# Substitutions in a nanobody designed against a Priestia DUF2634 protein

The binder, a nanobody, covers an acidic helix, the loop that follows it and neighboring strands of a DUF2634 domain-containing protein from Priestia. All structures and outcomes described here are model predictions, not experimental findings.

Target sequence: MISPKLENGDLVMKDGNLIMISGDEELIQSVQSILRTRKGEFFLDPDYGLSYDNLLSKGASEAEIRDDIIEALSKDDRIGAVTNISFVKEGRTLKISLTIQKQDETELTIDEVGLNA

Starting binder: DVQLQASGGGSVQAGGSLRLSCVASQNISNFYNMGWYRQVPGSQRERVALITRRGTYYAGSVEGRFTISRDNAKNSIYLQMNNLKPEDSAVYYCRAASDKAYWGQGTQVTVSS

Structure prediction before any mutation:
């Protein structure tokens, strides 16, 4: 998979050309995009993204939020497993760290994806 | 350590059906998800079906023909494969994931035209 590089949601340009990414970098960006998109927000694929209902609820357990993350990432068949999901609260911001095991069993760590809007 | 034992593979003519089983050595409610993958020699492993605590997901090439299911009492997941095609021929693996992912041994499925 090859995709345009994003920083803070914006396309990254060099000398008037899009910077393109592939491999592990593209997969990490794809995971970050999924987690930062509310489920239903993307018109062309309403099932794309993360359900924020539990994240915004005062009563939701970490297990419920973990299940939401797993559901959101399960649509990408390059992801064999999602493990080591942890939460860090920094003021009003919730950050998620996790490990992706690819189908070939190699691992990628994704640190501190900020979820607060 | 978690052991996963896949079985139910075999040879069948196109249009036929097979049911794969995967038995875990521990309570499968401990896993976030379980699934079936397949591999043809020389190719990358492909996710065929996934079952989570909330739903099921299928590769487009098998949707409508394959059904994944779970039986917590038997610590098992299954893959019902209907209307099999020669392109479904592969080694099929089950997988379970929690804080770590576990893979079973493969079971061969061969579909002849």
């Amino acid at each position: 998979m090859i995709s345009p590089k994003l920083e803070n949601g914006d396309l990254v340009m060099k000398d008037g050309n899009l910077i393109m990414i592939s491999g592990d970098e593209e997969l990490i960006q794809s995971v970050q995009s999924i987690l930062r998109t509310r489920k239903g927000e993307f018109f062309l694929d309403p099932d794309y993204g993360l359900s924020y209902d539990n994240l915004l609820s005062k009563g939701a357990s970490e297990a419920e939020i973990r299940d939401d993350i797993i559901e959101a990432l399960s649509k990408d068949d390059r992801i064999g497993a999602v493990t080591n999901i942890s939460f860090v609260k920094e003021g009003r911001t919730l950050k998620i760290s996790l490990t992706i095991q690819k189908q070939d069993e190699t691992e990628l760590t994704i640190d501190e994806v900020g979820l607060n809007a | 350590d978690v052991q996963l034992q896949a079985s139910g593979g075999g040879s069948v003519q196109a249009g036929g059906s097979l049911r794969l089983s995967c038995v875990a050595s521990q309570n499968i409610s401990n896993f976030y998800n379980m699934g079936w993958y397949r591999q043809v020699p020389g190719s990358q492993r492909e996710r065929v079906a996934l079952i989570t605590r909330r739903g099921t997901y299928y590769a487009g090439s098998v949707e409508g023909r394959f059904t994944i299911s779970r039986d917590n009492a038997k610590n098992s997941i299954y893959l019902q494969m209907n209307n099999l095609k020669p392109e479904d021929s592969a080694v099929y693996y089950c997988r379970a994931a929690s804080d770590k992912a576990y893979w079973g041994q493969g079971t061969q499925v061969t579909v002849s035209s």

Numbering is sequential along each chain and follows no antibody scheme. The binder's CDR2 lies against the helix, around target D67, D68, E71 and S74, while CDR1 meets target R66 and I70. CDR3 and the framework reach target G80, Q103 and E105. Each candidate is made from, and compared with, the parent sequence, meaning the best design so far.

## 1. D99G + K100F

Binder D99 and K100, in CDR3, only graze target T83. The D99G + K100F change is predicted to hurt binding and is dropped. No reliable pose emerges, and such faint original contacts do not explain the loss. Glycine may loosen the loop, but its effect cannot be separated from that of phenylalanine.

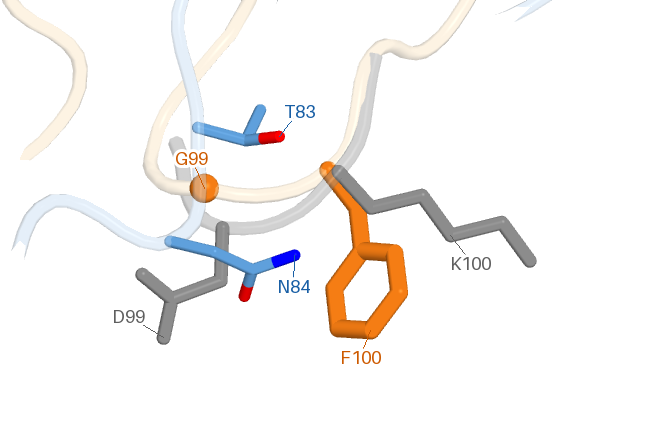
D99G + K100F overlaid on the parent pose near target T83 and N84, with old side chains gray, new ones orange and target residues blue. Dashes in these pictures mark polar contacts in a single prediction; the text counts only contacts that most of the models share.

## 2. R53E

Binder R53, in CDR2, forms a salt bridge with target D67. With R53E, the complex is expected to be less stable, so arginine stays. The candidate cannot be placed with confidence. Charge reversal probably turns attraction to the acidic helix into repulsion.

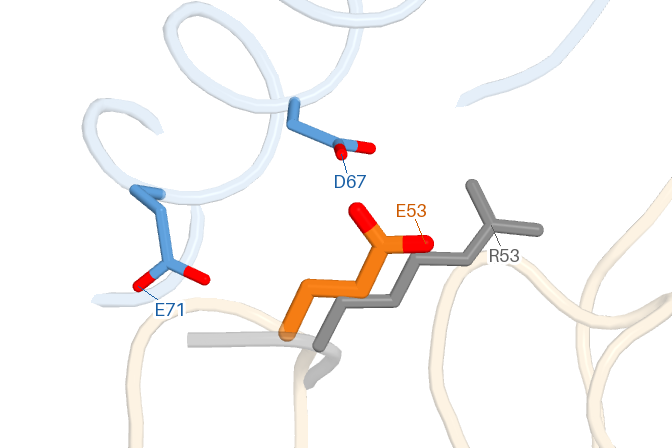
R53E overlaid on the parent pose beside target D67 and E71.

## 3. L50D + D99N

Binder L50, in CDR2, rests against target S74, and D99, in CDR3, brushes target T83. With L50D + D99N, the modelled complex seems more loosely bound, and the parent sequence stands. The new pose is uncertain. A carboxylate may be a poor replacement for leucine so near an acidic surface, although D99N could also contribute.

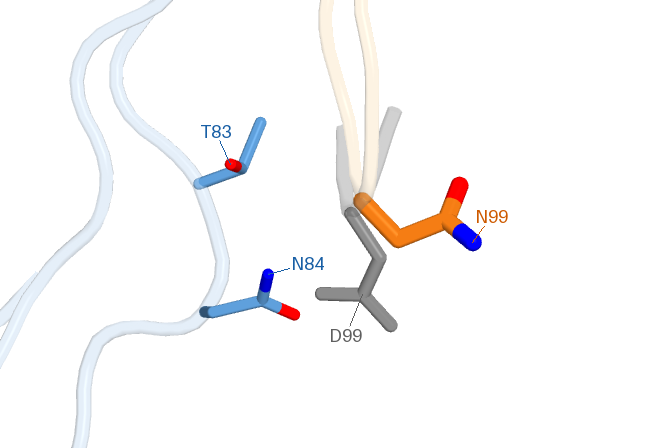
D99N overlaid on the parent pose near target T83 and N84.

## 4. G55I + S98F

Binder G55, in CDR2, scarcely reaches target E71, and S98, in CDR3, skims target V82 and T83. The G55I + S98F change is predicted to be roughly neutral for binding and is not kept.

I55 now lies against E71, while F98 only grazes T83. Binder R54 gains a salt bridge to E71, and binder Y57 trades its packing and side-chain hydrogen bond there for a bond to the backbone. These gains and losses may cancel.

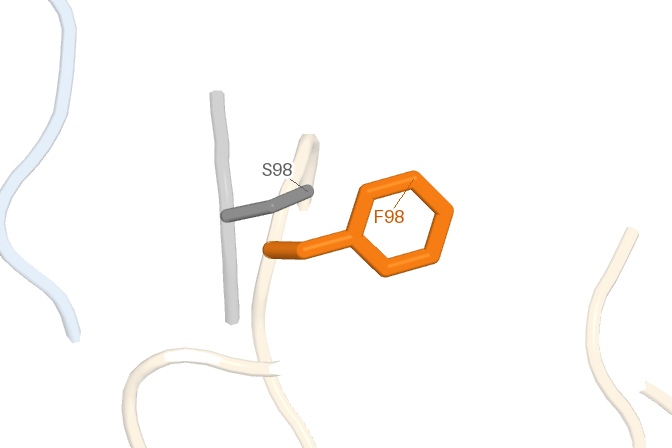
S98F, with no target residue near enough to be drawn.

## 5. R53H + A101L

Binder R53 pairs with target D67, while A101, in CDR3, makes only marginal contact with target A81 and Q101. Once the binder acquires R53H + A101L, the complex is expected to be more stable, and this candidate becomes the parent sequence.

H53 sits against D67 and hydrogen-bonds to it, and L101 contacts target A81, T83 and Q101. Binder Y32 also reaches T83, while binder L50 loses its packing against target S74. Added packing with a polar partner still on D67 may account for the gain, but neither substitution can be credited alone.

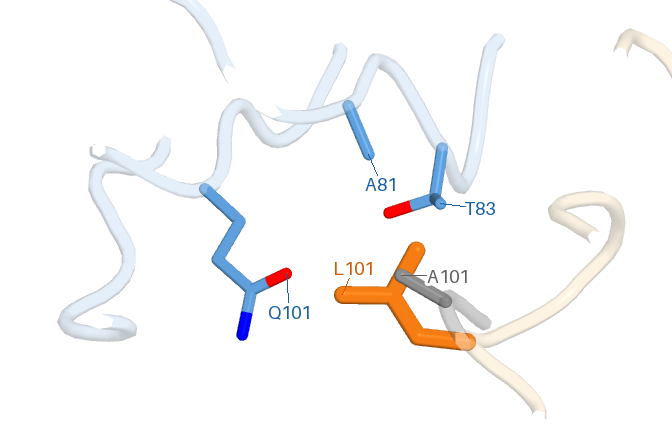
A101L with target A81, T83 and Q101.

## 6. R54S + Y57W

In CDR2, binder R54 forms a salt bridge with target D68, hydrogen-bonds to the E64 backbone and lies along D67 and E71. Binder Y57 hydrogen-bonds to target E71 and leans on S74 and K75. With R54S + Y57W, the modelled complex seems far more loosely bound, and the pair is discarded.

No dependable pose results. Serine lacks arginine's reach and charge, and tryptophan replaces tyrosine's hydroxyl-bearing ring with a bulkier one, so either could disturb the hold on the helix.

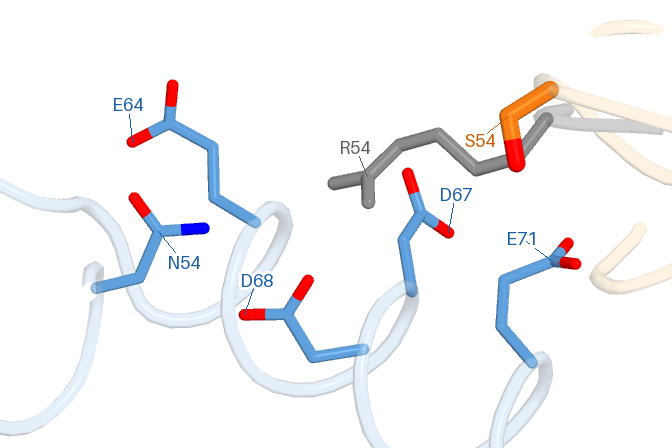
R54S overlaid on the parent pose, with target N54, E64, D67, D68 and E71.

## 7. R54Y + Y57L

The same two binder residues, whose contacts stretch from target E64 to K75, now become tyrosine and leucine. The R54Y + Y57L change is predicted to hurt binding severely and is rejected. The new contacts cannot be assigned reliably. This pair also removes both a positive charge and the position 57 hydroxyl, suggesting that at least one matters.

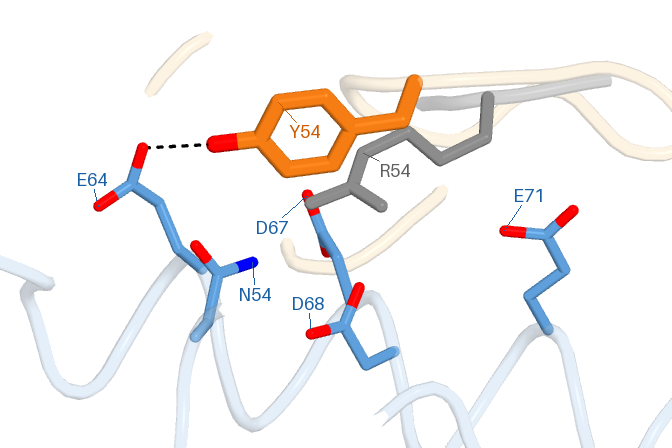
R54Y with target N54, E64, D67, D68 and E71.

## 8. L101S

Binder L101 rests on target A81, T83 and Q101. After L101S, the complex is expected to be about as stable as before, and leucine is retained.

S101 hydrogen-bonds to target Q101, and binder S98 gains a backbone-to-backbone hydrogen bond with target N84, while binder R95 loses its packing against target G80. In this pose, polar contacts appear to compensate for lost packing.

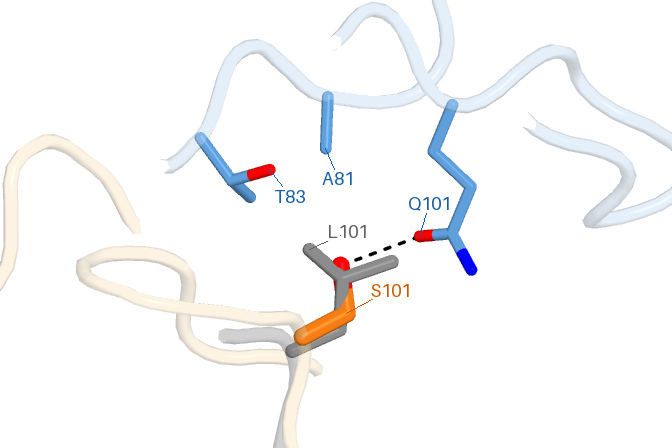
L101S with target A81, T83 and Q101.

## 9. Y32R + L101E

Binder Y32, in CDR1, contacts target R66, I70, T83 and I85, and binder L101 lies on target A81, T83 and Q101. With Y32R + L101E, the computed complex seems much more loosely bound, leaving the parent sequence unchanged.

No trustworthy pose is found. Both substitutions put charges at packing positions, with arginine near target R66 and glutamate facing an already acidic protein. Either could be responsible.

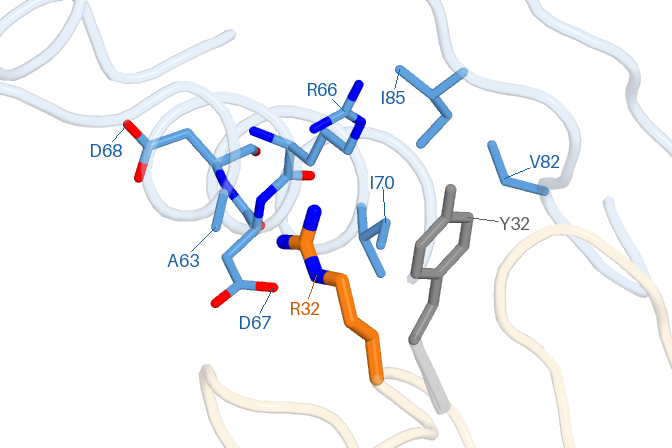
Y32R overlaid on the parent pose, among target residues including R66, D67, I70, V82 and I85.

## 10. T52N

Binder T52, in CDR2, hydrogen-bonds to target E71. The T52N change is predicted to hurt binding greatly, so threonine stays. The candidate's placement is uncertain. Asparagine can also form hydrogen bonds, so the difficulty may lie in fitting its amide against the helix.

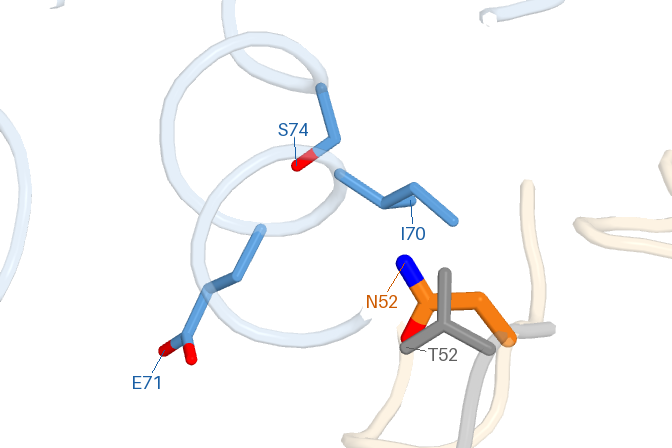
T52N with target I70, E71 and S74.

## 11. Y32Q

Binder Y32 spans target R66 and I70 on one side and T83 and I85 on the other. Given Y32Q, the complex is expected to be more stable, and the substitution enters the parent sequence.

Q32 contacts target I70 and A81 and hydrogen-bonds to the V82 backbone. The pose shifts: binder N33 and R47 gain hydrogen bonds to the backbone of target G80 and K75, respectively, and binder L101 reaches G80. Binder Y37 and R95 lose their respective hydrogen bonds to target G80 and Q101, and binder R45 loses its salt bridge to target E105. A flexible, neutral amide that engages the strand backbone plausibly allows a better overall fit.

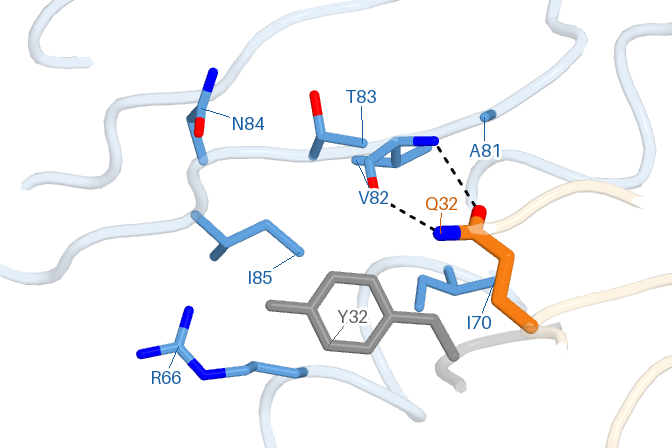
Y32Q among target residues including R66, I70, A81 and V82.

## 12. T52L

Binder T52 still hydrogen-bonds to target E71. With T52L, the modelled complex seems about as tightly bound, and the substitution is not adopted.

L52 nestles against target E71 and S74, while binder R54 loses its packing on E71. The threonine hydrogen bond thus appears replaceable by nonpolar contact, which asparagine may have failed to supply in the earlier parent.

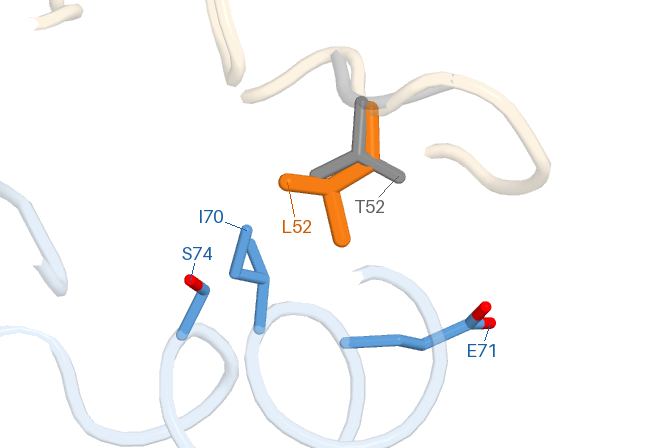
T52L with target I70, E71 and S74.

## 13. L101S

In the shifted pose, binder L101 lies against target G80, Q103 and E105. The L101S change is predicted to hurt binding sharply, and leucine remains.

S101 and binder R95 both form hydrogen bonds to target Q101, while binder R47 loses its bond to the target K75 backbone. The same substitution is roughly neutral in candidate 8. Leucine now occupies a different patch, where its bulk seems harder to replace.

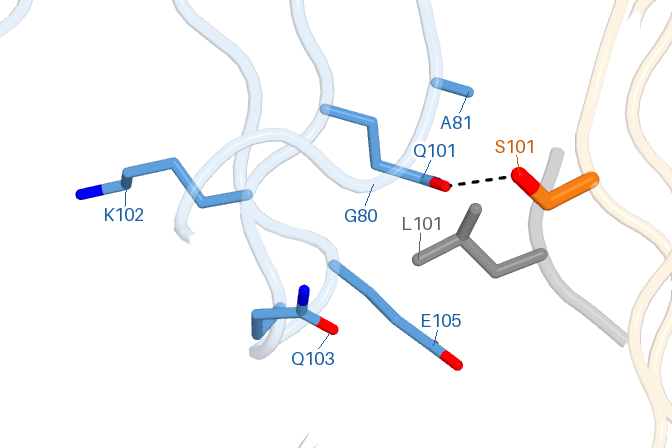
L101S among target residues including G80, Q101, Q103 and E105.

## 14. G55V

Binder G55, lacking a side chain, hardly contacts target E71. When the binder acquires G55V, the complex is expected to be more stable, and valine is carried forward.

V55 presses against E71, binder R54 gains a salt bridge to it, and binder Y57 hydrogen-bonds to its backbone. The bonds from binder T52 to E71 and from R54 to the target E64 backbone disappear. Closer enclosure of E71 may explain the gain. Isoleucine makes similar contacts in candidate 4 without a net benefit, perhaps because of its larger size or the accompanying S98F.

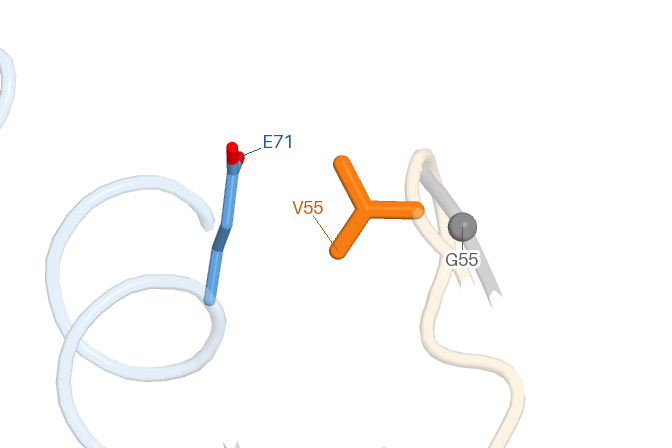
G55V beside target E71.

## 15. H53R + R54T

Binder H53 touches and hydrogen-bonds to target D67, while binder R54 lies along D67 and forms salt bridges with target D68 and E71. With H53R + R54T, the predicted complex seems more loosely bound, and the pair is set aside.

R53 contacts D67 and bonds through its own backbone to E71, and T54 touches and hydrogen-bonds to E71. Binder N33 and L101 lose their respective hydrogen bonds to target G80 and E105. The missing salt bridges are a likely cause, although the two substitutions are not tested separately.

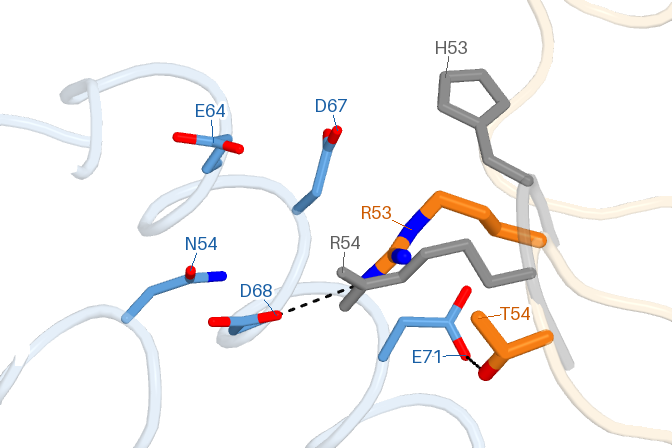
H53R + R54T with target N54, E64, D67, D68 and E71.

## 16. T52S + L101V

Binder T52 now only brushes target S74. Binder L101 contacts target G80, Q103 and E105, and its backbone hydrogen-bonds to E105. The T52S + L101V change is predicted to hurt binding severely and is discarded.

The resulting pose is unreliable. Shortening residue 101 could cost packing, consistent with candidate 13, but T52S may share the responsibility.

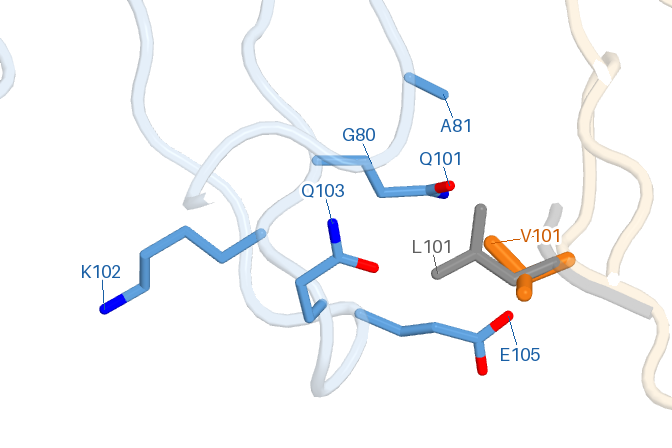
L101V overlaid on the parent pose, among target residues including G80, Q101, Q103 and E105.

## The resulting design and the target's preferences

The best design is candidate 14, which carries Y32Q + R53H + G55V + A101L. It is predicted to bind far better than the starting design, and its interface is modelled with confidence.

Final binder: DVQLQASGGGSVQAGGSLRLSCVASQNISNFQNMGWYRQVPGSQRERVALITHRVTYYAGSVEGRFTISRDNAKNSIYLQMNNLKPEDSAVYYCRAASDKLYWGQGTQVTVSS

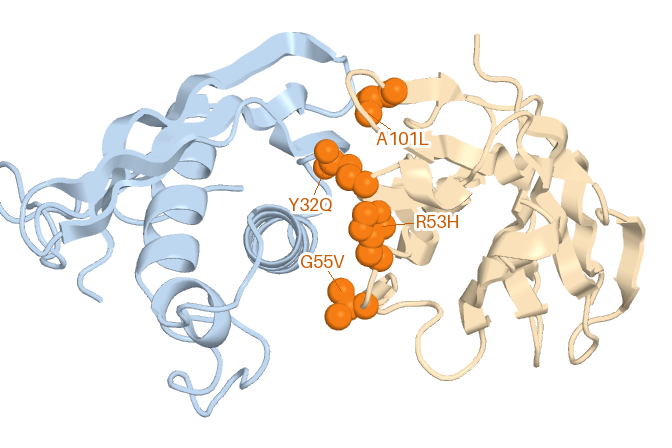
The whole final complex, with the target pale blue, the binder pale orange and side chains that differ from the start as orange spheres.

Along the acidic helix, the predictions favor a CDR2 that combines positive charge with close packing. Binder R54 pairs with target D68 and E71, H53 offers a hydrogen bond to target D67, and a compact valine at 55 covers target E71. Binder Y57, L50 and framework R47 extend the interface over target S74 and the following loop.

Along the strands, they favor neutral hydrogen-bonding side chains at binder 32 and 33, directed at the backbone of target V82 and G80. Once Q32 is present, they also favor leucine at binder 101, against target G80, Q103 and E105, with binder Y37 and R95 bonding to Q103 nearby.

The predictions disfavor glutamate at binder 53, asparagine at 52 and, in the final pose, serine at 101. Evidence from paired substitutions, which is less conclusive, also argues against replacing R54 or Y57 and against placing charges at binder 32, 50 or 101. A substitution tolerated in one pose needs reassessment when the pose shifts.